Biochemist: The target is a bacterial CHAP domain-containing protein: MYNKNNGPATTTLSSLALLMAQQQIGQRELPLGSNSGPMVDKYLLSVGLNPGYAWCQAFVYWCFSNAAGRLNYRCPVIRTAGVLDCWNKTSTSQKTTKAAVLKDPSLVLPGHQLILLYGGGKGHTGIVEKAEGQVIYTIEGNSNDTGGREGYEVVRHKRLITDKALCGFIKYN

The starting binder is a nanobody, numbered sequentially along its chain: DVQLVESGGGLVQPGGSLRLSCAASESVFRGGIMAWYRQGPGEQRELVAVISDADLTVYADSVKGRFTISRDNAKNMVYLLMSNLRPEDTAVYYCNRLDSDPWGQGTQVTVSS

Computed backbone of the complex, before any changes:
Amino acid sequence: MYNKNNGPATTTLSSLALLMAQQQIGQRELPLGSNSGPMVDKYLLSVGLNPGYAWCQAFVYWCFSNAAGRLNYRCPVIRTAGVLDCWNKTSTSQKTTKAAVLKDPSLVLPGHQLILLYGGGKGHTGIVEKAEGQVIYTIEGNSNDTGGREGYEVVRHKRLITDKALCGFIKYN
Amino acid sequence: DVQLVESGGGLVQPGGSLRLSCAASESVFRGGIMAWYRQGPGEQRELVAVISDADLTVYADSVKGRFTISRDNAKNMVYLLMSNLRPEDTAVYYCNRLDSDPWGQGTQVTVSS
């Protein structure tokens, strides 16, 4: 998002990807719990998958891929449905670790990708919309803000930089 | 009924300014991300700037700092203020909702001494 209110370091690509994510808020699985639906199927297809898989990483990929296409850029996100796979394959120069964020929360900017890792190869992700001190506001696919039981839609979420699952953030250009 | 009418183009010297206007039907405008595109001679149409219904903006690298997109939601209008124009900004400029196919006629901007 390249406007005067965003401060330093957001790129045109990541800003447009965030706008793509904002446009998708409310997209949901049909039926709930199926990992499928009109747009969910498109997110999964963007990473080469049929319906029925967890799709939070695919959603992030879809947002950046669509933004890149509109700008005639190559998509910078690792093409995968795996959050851990994305983190591991991403260049160290693009990563902001939890330790760095705890020292300086201002390193988290709109358009960065949030990485949560739960162990056992499992993770969750979303795109940062804004950051205010220790609170990170995100747009997340495959999530549920009404009680945290099962992820079935694209929704805004609040995360703390002190979250035990927080691994870090990825910056894209 | 989809309607898009671009205006405000013209001939201008390098370093000059122009303000483009876009009148859109409510069906195109309401709740949408609006955008300006341009197409130069022999080139593909490219995205120039976008603006969300909450006034969040994104600009192509080639126009950052020189162009300003704005919108008036009450009037269903989108604007593009172009400053410090360069010959490479010469193009037909189009507005549209980001995901929409029907296009207006566009407005010609020519930057030449």

None of these binders has been made or tested; their structures and binding effects are all predictions.

What does D99G with D101E do to binding?

Structural biologist: Nothing notable; predicted binding holds steady. In CDR3, glycine gives up D99's salt bridge to target R70, while position 101 has no lasting contact either way. Binder L47 gains contact with target L71, and binder V58 leaves target T12. These changes may offset each other. The starting sequence remains the working design.

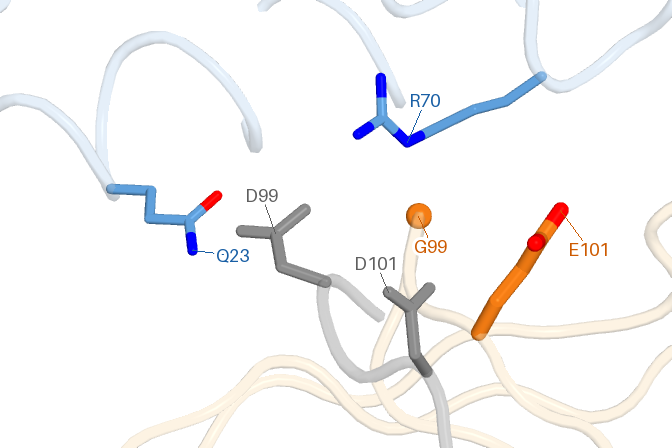
D99G and D101E are shown with target Q23 and R70, with old side chains gray, new ones orange and target residues blue. The close-ups each come from a single predicted structure, whose polar contacts are dashed; the text follows the consensus of the predictions, so the two can differ.

Biochemist: Which direction does binding move with V58S and Y59I?

Structural biologist: Downward, in the prediction, so neither is kept. In CDR2, V58 rests against target T12, S15 and L19, and Y59's backbone hydrogen-bonds to target T12. The variant has no reliable placement. Polar serine may suit that partly greasy helix surface poorly, but the mutations aren't separated.

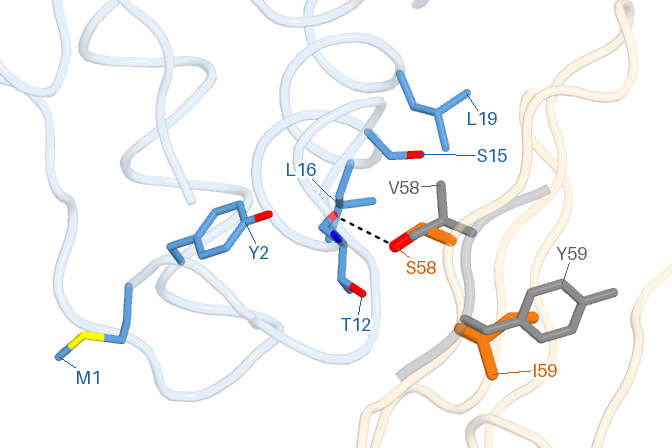
V58S and Y59I are shown near target T12, S15, L16 and L19.

Biochemist: Is the variant with L56I and L98E a stronger binder?

Structural biologist: Yes, it's predicted to be stronger, and it becomes the working design. CDR2 position 56 still touches target L19. In CDR3, L98 lies against target M20 and R70, whereas glutamate only grazes R70. The binder shifts, losing its V58 contact with target T12 and its D99 salt bridge. An acid near arginine may be favorable, but the contacts don't explain the gain.

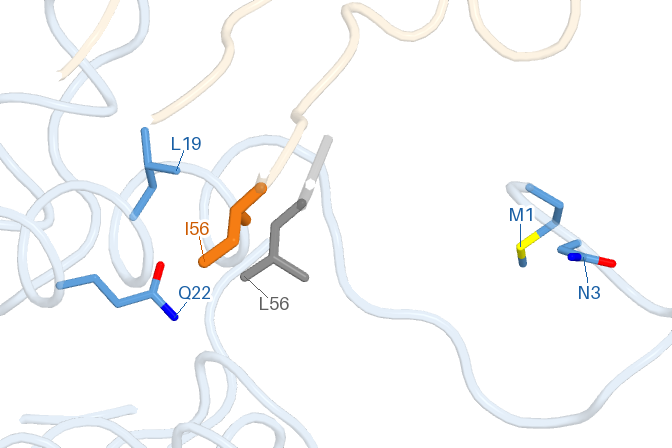
L56I is shown near target L19 and Q22.

Biochemist: Can you tell me how binding shifts, if at all, with I33V and E98L?

Structural biologist: It shifts downward in the model, and both are dropped. Valine keeps CDR1 position 33 against target L19 and Q23. Binder L98 now touches target Q23 and bonds to it through its own backbone, and D99 regains its salt bridge to target R70. However, the binder moves and its I56 leaves target L19, which may outweigh those gains.

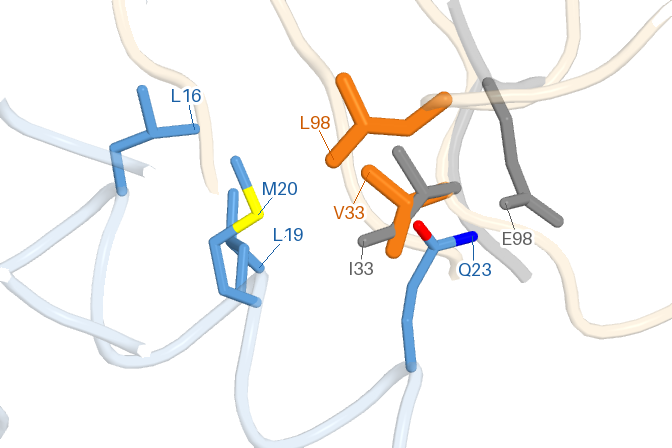
I33V and E98L are shown with target L16, L19, M20 and Q23, with the old binder laid onto the new pose.

Biochemist: What does R97I do to binding?

Structural biologist: Computed binding stays about level. In CDR3, R97 only brushes target R70, while I97 forms a backbone hydrogen bond to it. That bond brings no evident benefit, and the working design keeps its arginine.

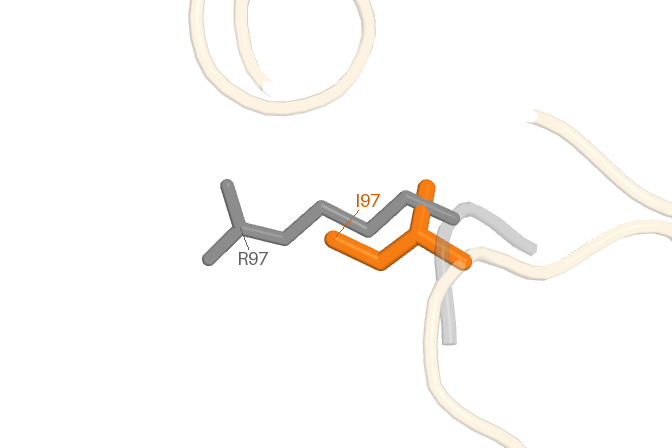
R97I is shown, with no target residue near enough to draw.

Biochemist: Which way does binding move with E98L alone?

Structural biologist: Sharply downward, by prediction, so glutamate stays. Leucine makes fuller contact with target R70, but the pose shifts, separating binder V50 from target L16 and binder I56 from target L19. This suggests that E98 matters to the earlier gain, perhaps by favoring an orientation that seats CDR2 against those leucines.

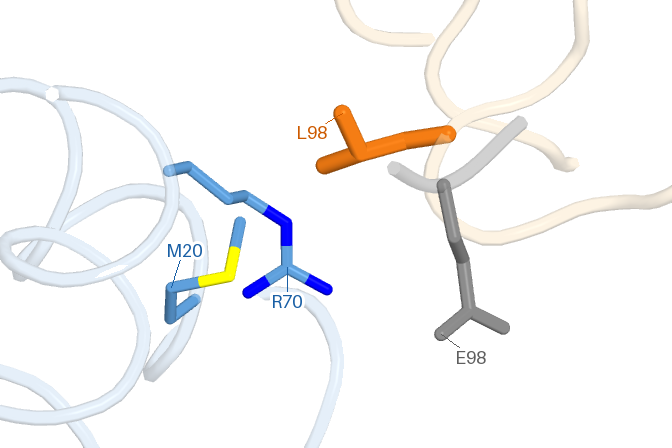
E98L is shown with target M20 and R70.

Biochemist: Is the variant with G31N, I33V, S52N and D53K a stronger binder?

Structural biologist: Yes, modelled binding is stronger, and all four carry forward. Binder G31, S52 and D53 hardly reach the target. Now N31's backbone hydrogen-bonds to target Q23, and N52 lies against target L19 and bonds to its backbone. K53 rests on target Q23, with hydrogen bonds involving each residue's backbone.

Binder V33 keeps target Q23 but loses L19, binder I56 moves from target L19 to Q22, and binder Y59 loses its bond to target T12. The new polar network from CDR1 and CDR2 plausibly drives the gain, though no single mutation can be credited.

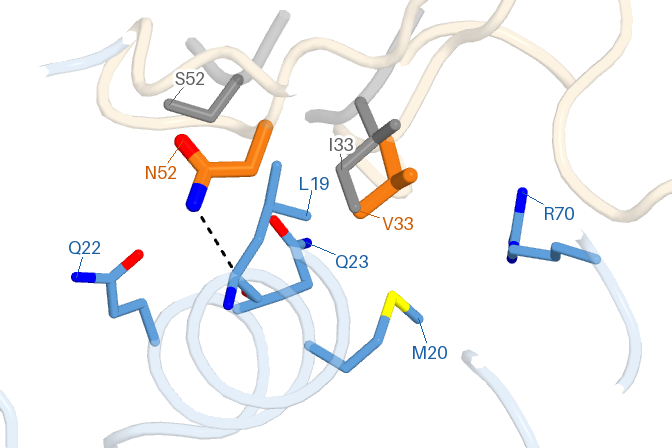
I33V and S52N are shown with target L19, M20, Q22, Q23 and R70.

Biochemist: How does binding shift, if at all, with R97I on this working design?

Structural biologist: It shifts upward in the prediction, and I97 is kept. Here R97 has a backbone hydrogen bond to target R70, while isoleucine has no persistent contact, so direct contacts don't explain it. Removing a positive charge near target R70 might help, but the same mutation is neutral earlier, so any benefit depends on its surroundings.

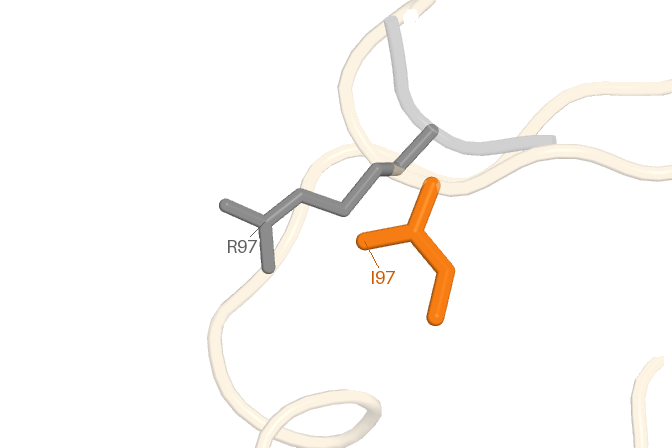
R97I is shown, with no target residue close enough to appear.

Biochemist: What do E98K and D101E do to binding?

Structural biologist: They greatly weaken predicted binding and are discarded. In the working design, E98 now forms a salt bridge with target R70, while D101 has no stable partner. The variant cannot be placed confidently. Lysine facing arginine is the likelier problem, since D101E preserves its charge, though neither is tried alone.

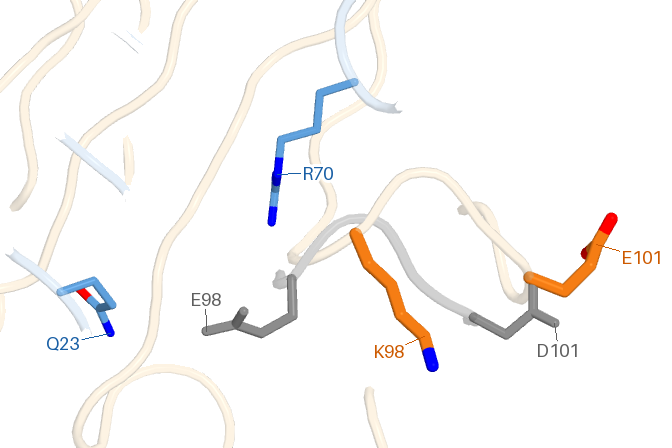
E98K and D101E are shown with target Q23 and R70, with the variant laid onto the earlier design's pose.

Biochemist: Which direction does binding move with N52Y, V58I, E98D and D99G?

Structural biologist: Far downward in the model, so none stays. Binder N52 contacts target L19 and Q23, V58 covers target S15, L16 and L19, and E98 and D99 engage target R70. Afterward, no dependable pose emerges. Larger residues at 52 and 58 could crowd the helix, and shorter ones at 98 and 99 could fall short of the arginine, but the blame can't be divided.

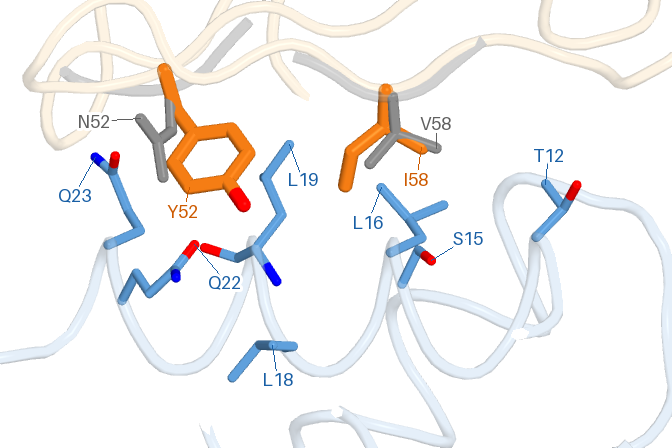
V58I and N52Y are shown near target S15, L16, L19 and Q23, with the variant laid onto the earlier design's pose.

Biochemist: Is the variant with V33I and A35K a stronger binder?

Structural biologist: No, it's predicted to be much weaker, and it's set aside. In CDR1, V33 nestles against target M20 and Q23, while A35 makes no regular contact. The variant's placement is uncertain. Earlier designs accommodate I33, so I suspect the long, charged lysine fits poorly in alanine's place.

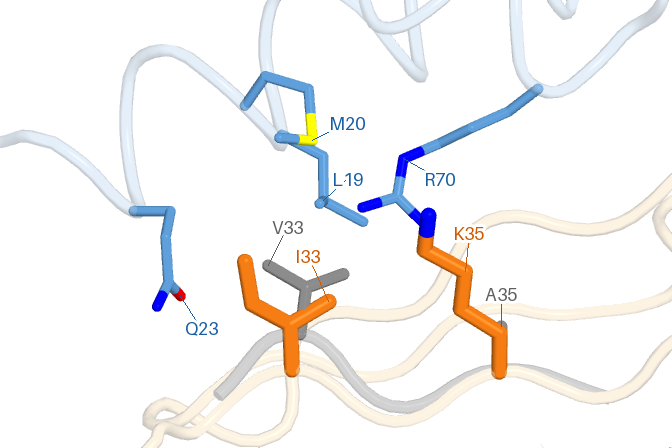
V33I and A35K are shown with target L19, M20, Q23 and R70, with the variant laid onto the earlier design's pose.

Biochemist: Can you tell me whether binding shifts with D99N?

Structural biologist: Computed binding doesn't shift appreciably. Asparagine keeps aspartate's contact with target R70 and adds hydrogen bonds to target N72 and the backbone of target G69. Binder I97 also gains a backbone bond to target R70. Such bonds may merely replace ones to water. The working design is unchanged.

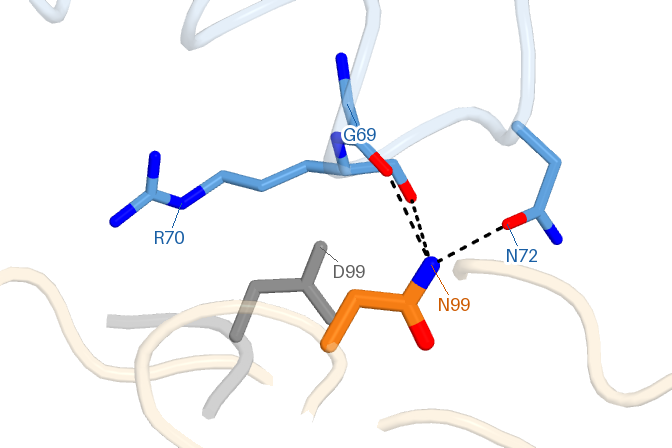
D99N is shown with target G69, R70 and N72, with the old binder laid onto the new pose.

Biochemist: What do V33Y and T57I do to binding?

Structural biologist: They weaken it severely in the prediction, and neither is adopted. Binder V33 sits against target M20 and Q23, while T57 in CDR2 only skims target L19. The variant has no trustworthy pose. Tyrosine may be too bulky where valine or isoleucine fits, though T57I could contribute.

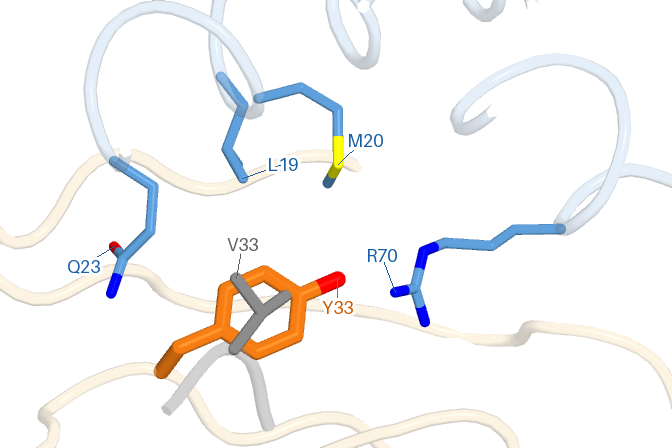
V33Y is shown with target L19, M20, Q23 and R70.

Biochemist: Which way does binding move with G32D, N52S, Y59G and D99L?

Structural biologist: Steeply downward, as modelled, so the working design stands. Binder position 32 loses its faint touch on target Q23. S52 still meets target L19, but lacks asparagine's bond to that backbone and its contact with target Q23. G59 gains a backbone bond to target T12, and L99 stays against target R70. Binder K53, though unchanged, loses its whole hold on target Q23. Disruption of that network is a plausible cause.

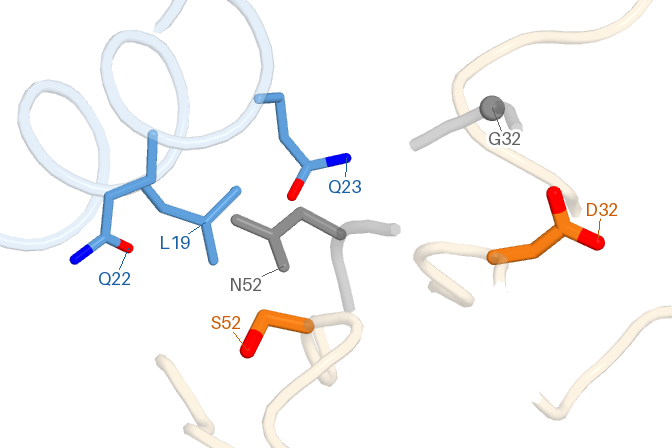
N52S and G32D are shown with target L19, Q22 and Q23.

Biochemist: Is the variant with G32S and D99N a stronger binder?

Structural biologist: Yes, it's expected to be stronger, and both are kept. Serine in CDR1, like glycine, only grazes target Q23, and asparagine, like aspartate, leans on target R70. These contacts don't account for the gain. Since D99N alone is neutral, G32S or the combination seems responsible.

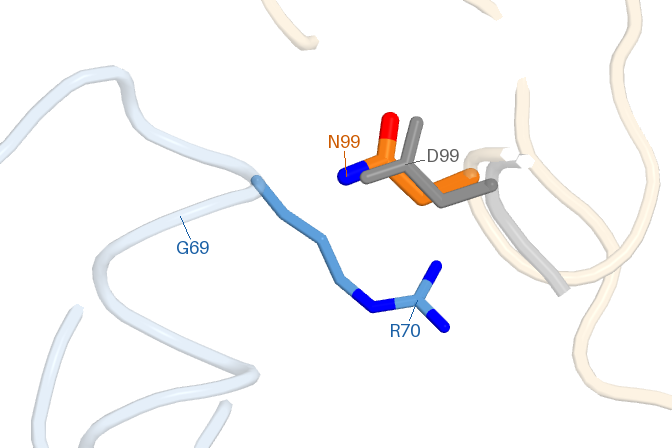
D99N is shown with target G69 and R70.

Biochemist: Which design is best overall?

Structural biologist: That one, with predicted binding far stronger than the start and a confidently modelled interface. It carries G31N, G32S, I33V, S52N, D53K, L56I, R97I, L98E and D99N: DVQLVESGGGLVQPGGSLRLSCAASESVFRNSVMAWYRQGPGEQRELVAVINKADITVYADSVKGRFTISRDNAKNMVYLLMSNLRPEDTAVYYCNIENSDPWGQGTQVTVSS

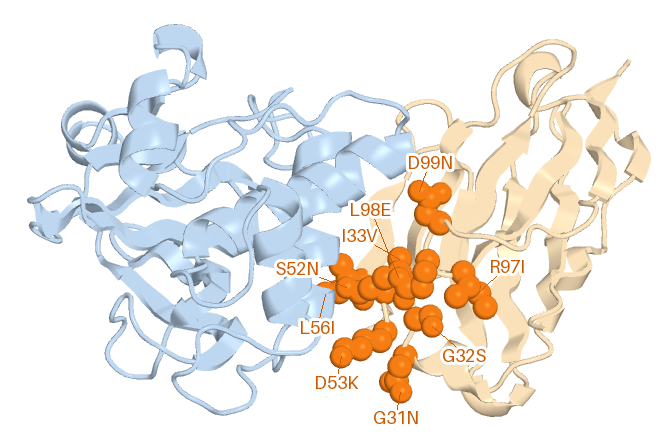
The whole final complex is shown with the target pale blue, the binder pale orange and side chains that differ from the start as orange spheres.

Biochemist: What does this target want from a binder?

Structural biologist: The predictions favor modest hydrophobic side chains along the target helix from S15 to Q23, supplied by binder V33, V50, I56 and V58. Beside them, they favor polar N31, N52 and K53, hydrogen-bonding to target Q23 and L19, often through backbone atoms. The framework contributes too, with D61, L47 and R45 meeting target T12, L71 and N72, respectively.

Near target R70, they favor glutamate at binder position 98, although its salt bridge isn't among the final contacts. Uncharged I97, and S32 paired with N99, are favored in the later designs.

They disfavor leucine at 98 most directly. From combined mutations, they also caution against lysine at 35 or 98, tyrosine at 33, and replacing N52 or V58. Extra hydrogen bonds alone don't guarantee stronger predicted binding.